# Fitting a nanobody to the helices of Ave

The starting design is a 124-residue nanobody that sits against a mostly helical patch of Ave, a protein from Flustrina. All structures and binding effects described here are computed, not measured.

The target sequence: MDSNQKRKSKLKPLHLWSVDDVLHWLRKHIGEGYYIAYGNTFKEHAITGRTLKRLNESGLIRMGMKNRQHRVDLLAKISVLKIKSDVVELQSVVPTSSSTST

The starting nanobody: QVQLQQSGGGLVQAGGSLRLSCAASGRTFSLYFSGWFRQAPGKEREFVGGISSLGGRTTYADSVRGRFTISRDDAKATVYLQMNSLKPEDTAVYYCATGDNVDRLSDRSSYEIWGQGTQVTVSS

In silico complex, binder last:
């Protein structure tokens, strides 16, 4: 019996995150205020993890995030998330990846 | 709407330290930028330091840079001003302020909601 639940961190690569995964991160890791203000916007624009990785200030402006300080702060948090995701992927010990494993 | 309640302050010897707190009401605190201002007798209210909504940016007046540190705790909806190496010239009433549409953290006019103020007195 192996139990591989050492951490409750997100193990899924960021580029595979669904819209719901992004919304969860927004609420829990950014803050309730940001979720209240921008959660529906992220949902309406179908922001997946892949989209989150590509977002820049122009993209956030086009989505309707008019507050510059919110854009600057959020982009900094996205950058941290991308780095954490890259580190987790590099540290992964996978002898042979199976495309059918769950 | 956010409301602010300040605490801390008091009398301290030069070289000492104090920590001011500014507790906010409301569930949207993480959207708000915060700043600290101070007003000495006979002077205009001046900027001390500010912190962005998620804490990714801080700015300080030159007179306090390196001695004062602003932080925030969104779980407690509180902003802190840690004041170290205090000087008699730091004696003032200190005010916290918040706003949700602040272009520059030092811009006093961008802050809508202000705390009641707390006295800090630094004796030589």
């Amino acid at each position: 019996m192996d139990s591989n639940q050492k951490r409750k961190s997100k193990l899924k690569p960021l580029h595979l995150w669904s819209v719901d995964d992004v919304l969860h991160w927004l609420r829990k890791h950014i803050g309730e205020g940001y979720y209240i203000a921008y959660g529906n916007t992220f949902k309406e624009h179908a922001i997946t993890g892949r989209t989150l990785k590509r977002l820049n200030e122009s993209g956030l402006i086009r989505m309707g995030m008019k507050n510059r300080q919110h854009r600057v702060d959020l982009l900094a948090k996205i950058s941290v998330l991308k780095i954490k995701s890259d580190v987790v992927e590099l540290q992964s010990v996978v002898p042979t990846s199976s495309s059918t494993s769950t | 709407q956010v409301q602010l309640q300040q605490s801390g302050g008091g009398l301290v010897q030069a070289g000492g330290s104090l920590r001011l707190s500014c507790a906010a009401s409301g569930r949207t605190f993480s959207l708000y930028f915060s700043g600290w201002f101070r007003q000495a007798p006979g002077k205009e209210r001046e900027f001390v330091g500010g912190i962005s909504s998620l804490g990714g940016r801080t700015t300080y007046a030159d007179s306090v840079r390196g001695r004062f540190t602003i932080s925030r705790d969104d779980a407690k909806a509180t902003v802190y001003l840690q004041m170290n190496s205090l000087k008699p010239e730091d004696t003032a009433v200190y005010y916290c302020a918040t706003g949700d549409n602040v272009d520059r953290l030092s811009d006093r006019s961008s802050y809508e909601i202000w705390g009641q103020g707390t006295q800090v007195t630094v004796s030589s």

Residues are numbered sequentially along each chain, not by an antibody scheme. In CDR1, the binder's Arg27 forms a salt bridge with Ave's Glu32, while Leu31 lies against Ave's Gly33, Tyr34, Ala37 and His70. In CDR2, Ser53 hydrogen-bonds to the target's Tyr34 and Asp73, and Leu54 nestles among its Ile30, Tyr34, Asp73 and Lys77. CDR3 adds a backbone hydrogen bond from Asp100 to Ave's Asn67.

Each round alters the incumbent, meaning the best design so far, and is judged against it.

## CDR2 and the helix bearing Asp73

What is the net effect of S52G on binding? A predicted loss. The binder's Ser52 only grazes Ave's Gln69 and Asp73, yet with glycine the complex has no reliable pose. So light a contact hardly explains this, though glycine may loosen the loop.

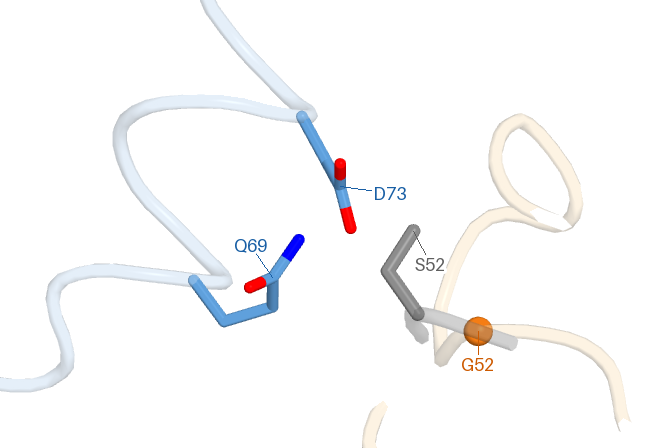
S52G beside Ave's Gln69 and Asp73, with the old side chain in gray, the new in orange and target residues in blue. In every panel, a dashed line is a polar contact in that particular model; the description keeps to bonds found in a majority of the models.

Do L54H and G55T together compromise binding? Yes, they are predicted to. The binder's Leu54 has a largely hydrophobic setting, Gly55 has no steady contact, and the variant cannot be placed with confidence. Polar histidine may suit that setting poorly, or threonine may strain the loop; this round cannot separate them.

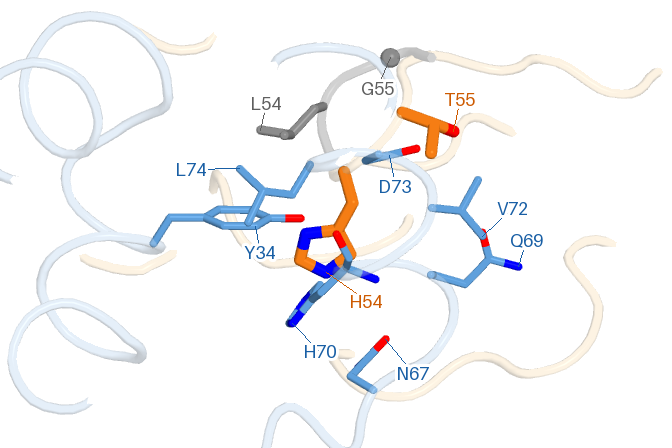
L54H and G55T laid onto the incumbent's pose, near Ave's Tyr34, His70 and Asp73.

Does G56I strengthen binding? Yes, by a large predicted margin. The binder's Gly56 makes no lasting contact, whereas isoleucine rests on Ave's Asp73, Ala76 and Lys77. Alanine's methyl and lysine's carbon stem plausibly offer a nonpolar ledge for it to cover. The binder's Arg27 and Ser30 also gain hydrogen bonds to the backbone of Ave's Gly33 and Tyr34, respectively. This variant becomes the incumbent.

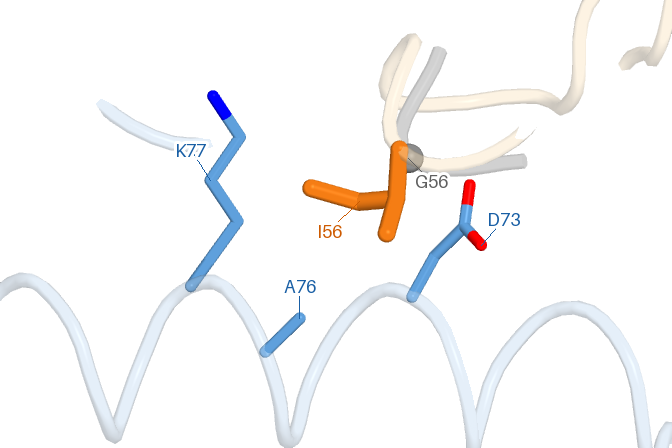
G56I with Ave's Asp73, Ala76 and Lys77.

## The flanks of the site, around Gln69 and Ala76

How does binding shift, if at all, with F33T and I56L? Downward, in the prediction. The binder's Thr33 hydrogen-bonds to Ave's Gln69, where phenylalanine had leaned, and Leu56 keeps Asp73 and Lys77 but misses Ala76. A salt bridge appears between the binder's Asp103 and Ave's Arg68, while Thr28 leaves Ave's Gly33 and Leu54 loses a backbone hydrogen bond to Asp73. The new polar contacts apparently do not repay the losses.

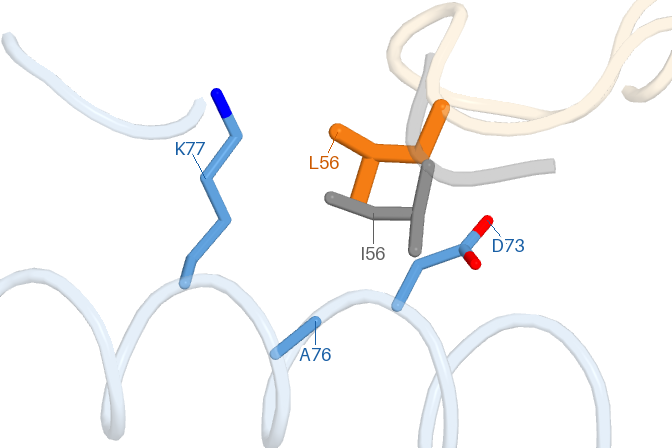
I56L with Ave's Asp73, Ala76 and Lys77.

What does R57S do to complex formation? It is predicted to favor it. In the incumbent, the binder's Arg57 forms a salt bridge with Ave's Asp73. Serine makes no steady contact, and a hydrogen bond from the binder's Ser53 to Asp73 disappears too. The contacts do not explain the gain, although exposed salt bridges often earn little once dehydration and lost flexibility are paid for. R57S is carried forward with G56I.

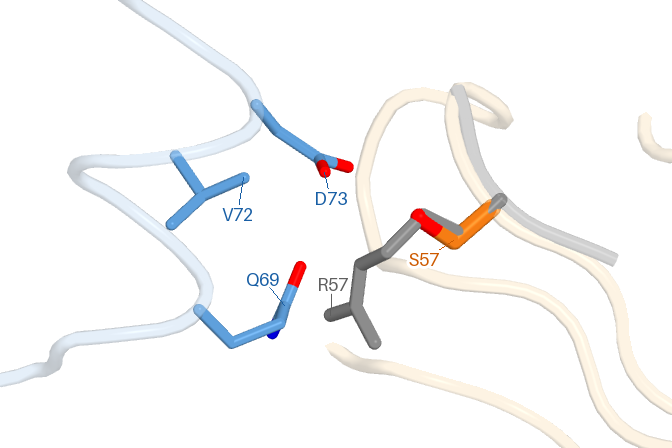
R57S near Ave's Gln69, Val72 and Asp73.

Suppose I56L were introduced alone: what would happen to binding? It would probably weaken a great deal. The binder's Ile56 now rests on Ave's Asp73 and Ala76, and the leucine variant finds no dependable pose. The two residues are isomers, so shape seems to matter: isoleucine branches closer to the backbone, where it may better meet the helix.

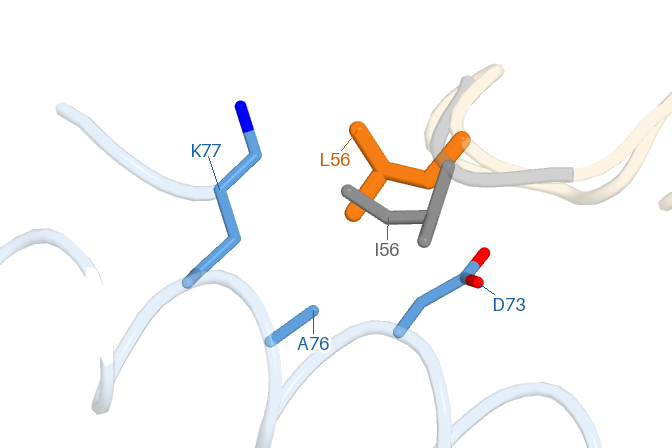
I56L alone, beside Ave's Asp73, Ala76 and Lys77.

## The hydrophobic contacts around Tyr34

What is the net effect of L54I? A large predicted loss. The binder's Leu54 touches Ave's Ile30, Tyr34, Asp73 and Lys77, and its backbone hydrogen-bonds to Asp73. With isoleucine, the placement becomes uncertain. Here the preference between isomers is reversed, perhaps because leucine's more distant fork reaches between the helices.

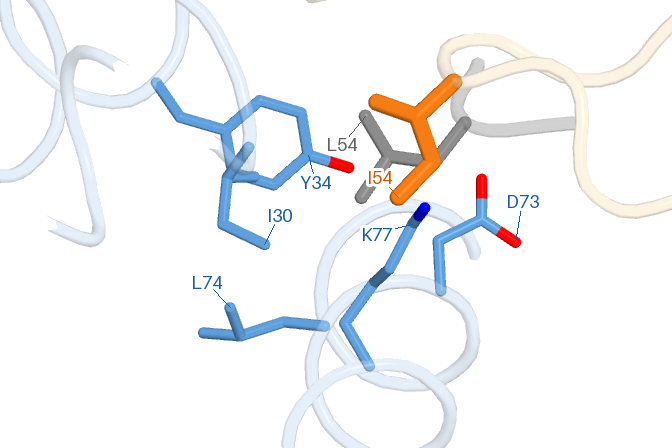
L54I among Ave's Ile30, Tyr34, Asp73, Leu74 and Lys77.

Does L54G compromise binding? Yes, severely, according to the prediction. Glycine removes the side chain that reaches Ave's Ile30 and Tyr34, and no trustworthy pose remains. It could in principle keep the backbone hydrogen bond, which suggests that leucine's bulk is needed as well.

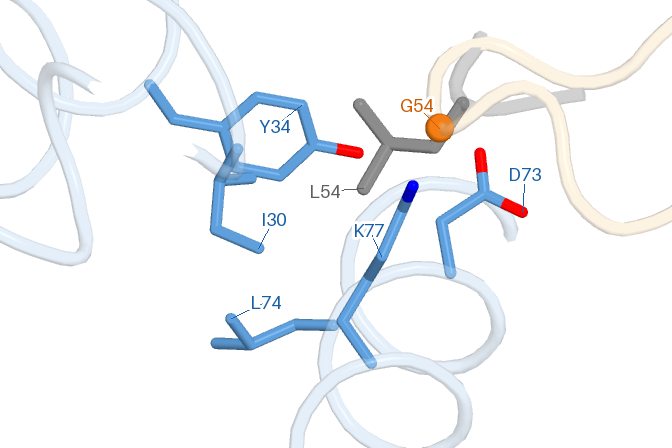
L54G among Ave's Ile30, Tyr34, Asp73, Leu74 and Lys77.

Do L31V and S53M strengthen binding? No, it is expected to be far weaker. The binder's Leu31 spans Ave's Gly33, Tyr34, Ala37 and His70, while Ser53 hydrogen-bonds to Tyr34, Gln69 and Asp73. The variant has no settled pose. Valine is shorter than leucine and methionine lacks serine's hydroxyl, so either could be responsible.

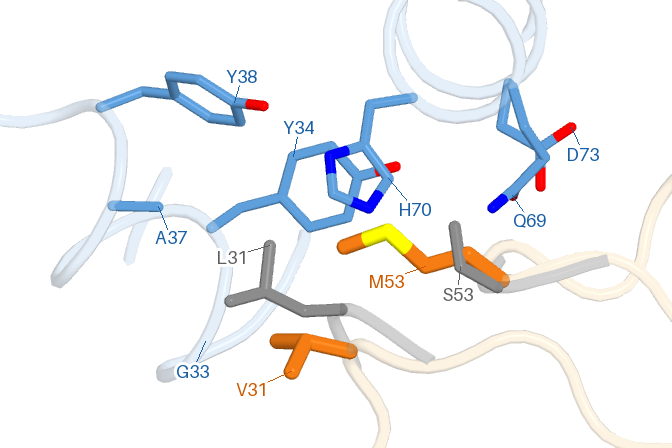
L31V and S53M laid onto the incumbent's pose, near Ave's Tyr34, Ala37, His70 and Asp73.

## CDR2 side chains and the edge near Asn67

How does binding shift, if at all, with I56A? It is computed to shift downward. Alanine still touches Ave's Asp73 but loses isoleucine's contact with Ala76, and a new backbone hydrogen bond from the binder's Gly55 to Asp73 does not make up for it. A methyl group seems tolerable here but too small to cover the ledge.

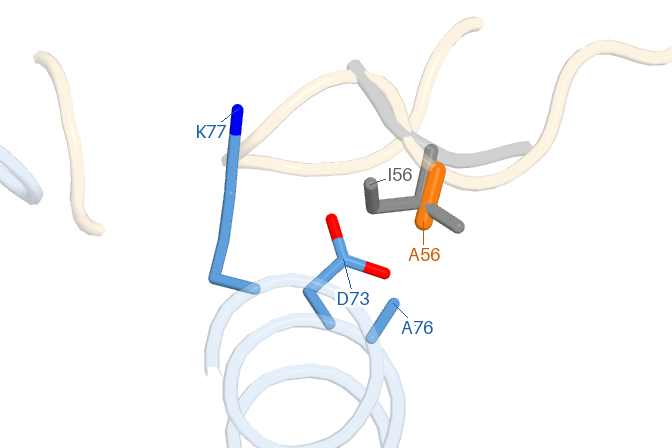
I56A with Ave's Asp73, Ala76 and Lys77.

What do L54Y and N101L do to complex formation? They are predicted to disfavor it strongly, leaving no credible pose. Tyrosine may be too large for Leu54's place beside Ave's Ile30 and Tyr34. The binder's Asn101, in CDR3, only brushes Ave's Asn67, but its replacement cannot be ruled out as a cause.

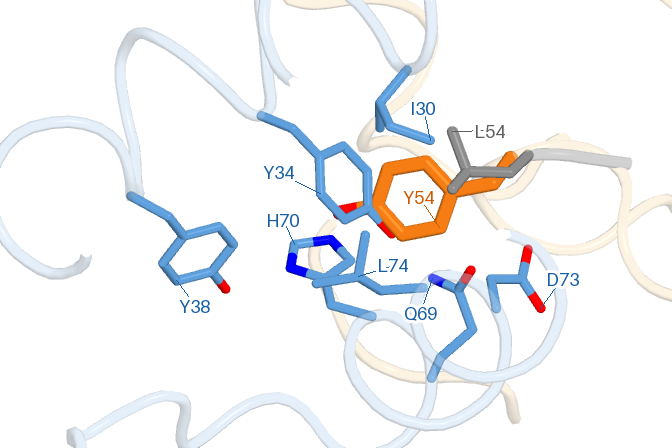
L54Y laid onto the incumbent's pose, near Ave's Ile30, Tyr34, His70 and Asp73.

Suppose L54R were introduced: what would happen to binding? It would probably weaken sharply. Ave's Asp73 might look like a partner for arginine, but the variant cannot be docked convincingly. A long, charged side chain likely fits badly where leucine meets Ile30, Tyr34 and the positively charged Lys77.

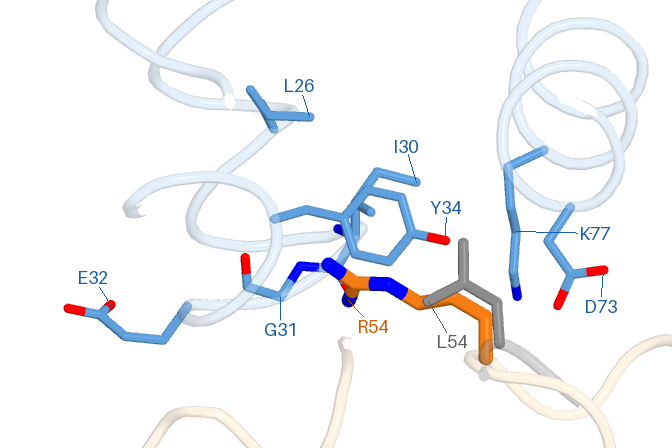
L54R laid onto the incumbent's pose, near Ave's Ile30, Tyr34, Asp73 and Lys77.

What is the net effect of I56R? A large predicted loss. Isoleucine's contacts with Ave's Asp73 and Ala76 give way to an unresolved pose. Taken with leucine and alanine, this suggests that the spot rewards a particular nonpolar shape, for which a charge near Asp73 is no substitute.

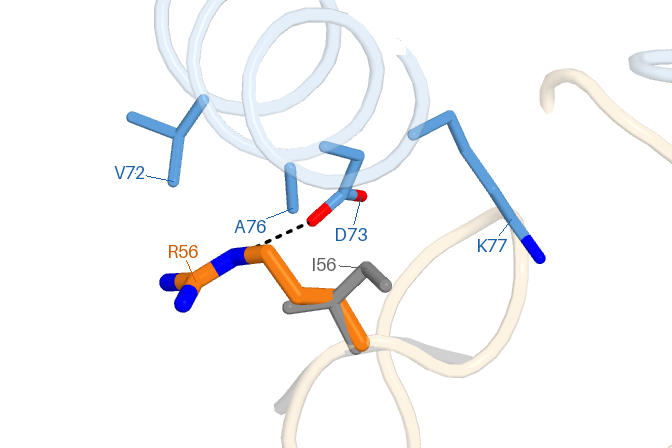
I56R near Ave's Val72, Asp73, Ala76 and Lys77.

## Where CDR1 and CDR2 meet Tyr34

Do F33L and S53N compromise binding? No, they are a predicted improvement. The binder's Phe33 scarcely reaches Ave's Gln69, and leucine has no steady contact. Asn53 gives up serine's hydrogen bonds to Gln69, keeps those to Tyr34 and Asp73, and also lies against Asp73. Its larger polar side chain may fit more snugly, but neither substitution is tested alone. Both join the incumbent.

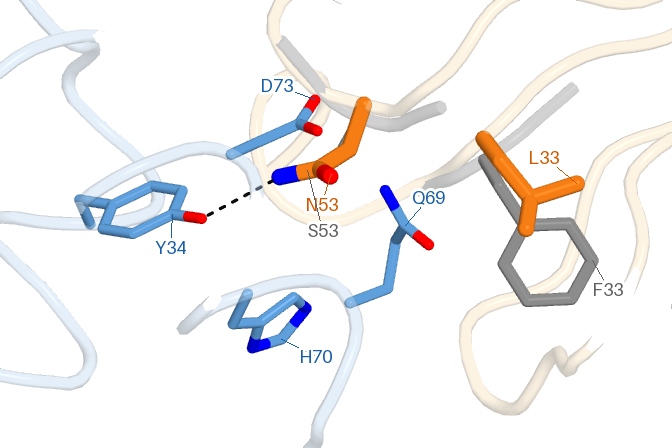
S53N and F33L near Ave's Tyr34, Gln69, His70 and Asp73.

Does S30G strengthen binding? No, predicted binding stays about the same. The binder's Ser30 hydrogen-bonds to the backbone of Ave's Gly33 and Tyr34 and rests on Tyr34, which glycine only skims. Those bonds may be worth little more than bonds to water. The incumbent keeps its serine.

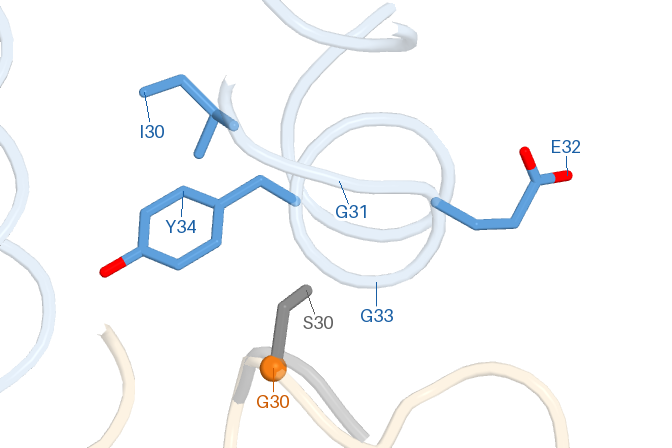
S30G beside Ave's Glu32, Gly33 and Tyr34.

How does binding shift, if at all, with L31G? Steeply downward, in the prediction. Without the binder's Leu31 against Ave's Gly33, Tyr34, Ala37 and His70, no reliable pose emerges. The leucine probably anchors CDR1 by filling the space beside the small Gly33 and Ala37.

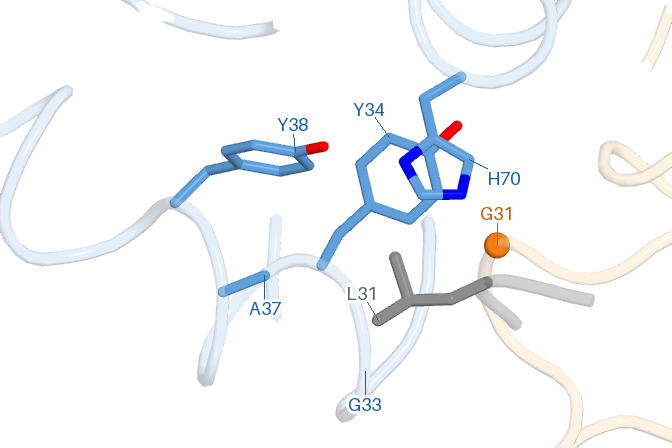
L31G laid onto the incumbent's pose, near Ave's Gly33, Tyr34, Ala37 and His70.

## What Ave wants from a binder

The best design carries F33L, S53N, G56I and R57S. It is predicted to bind far better than the start, with moderate confidence in the modelled interface.

Its sequence: QVQLQQSGGGLVQAGGSLRLSCAASGRTFSLYLSGWFRQAPGKEREFVGGISNLGISTTYADSVRGRFTISRDDAKATVYLQMNSLKPEDTAVYYCATGDNVDRLSDRSSYEIWGQGTQVTVSS

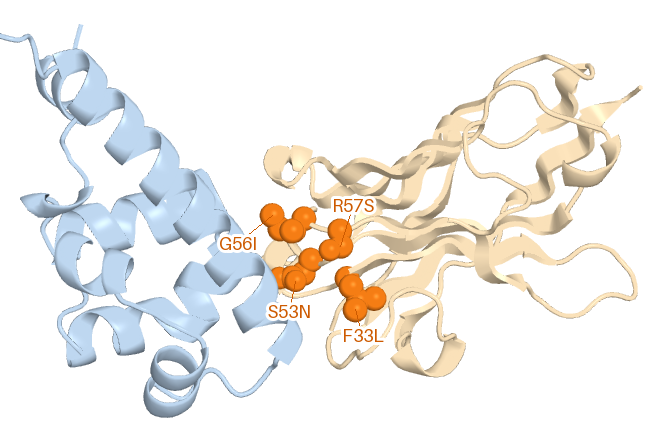
The final complex, with Ave in pale blue, the nanobody in pale orange and side chains that differ from the start as orange spheres.

The predictions favor three nonpolar anchors on the binder: Leu31 against Ave's Gly33, Tyr34, Ala37 and His70; Leu54 among Ile30, Tyr34, Asp73 and Lys77; and Ile56 over Asp73, Ala76 and Lys77. Around them, they favor small, neutral polar residues, with Ser52 hydrogen-bonding to Ave's Asp73, Asn53 bridging Tyr34 and Asp73, and serine preferred to arginine at 57. The binder's Ser30 appears dispensable, and position 33 need not be aromatic. Its Arg27 and Asp100 keep their links to Ave's Glu32 and Asn67, but their worth is untested.

The predictions argue against shrinking the anchors, exchanging leucine and isoleucine at 54 or 56, placing glycine at 52, and bringing in arginine to pair with Ave's Asp73.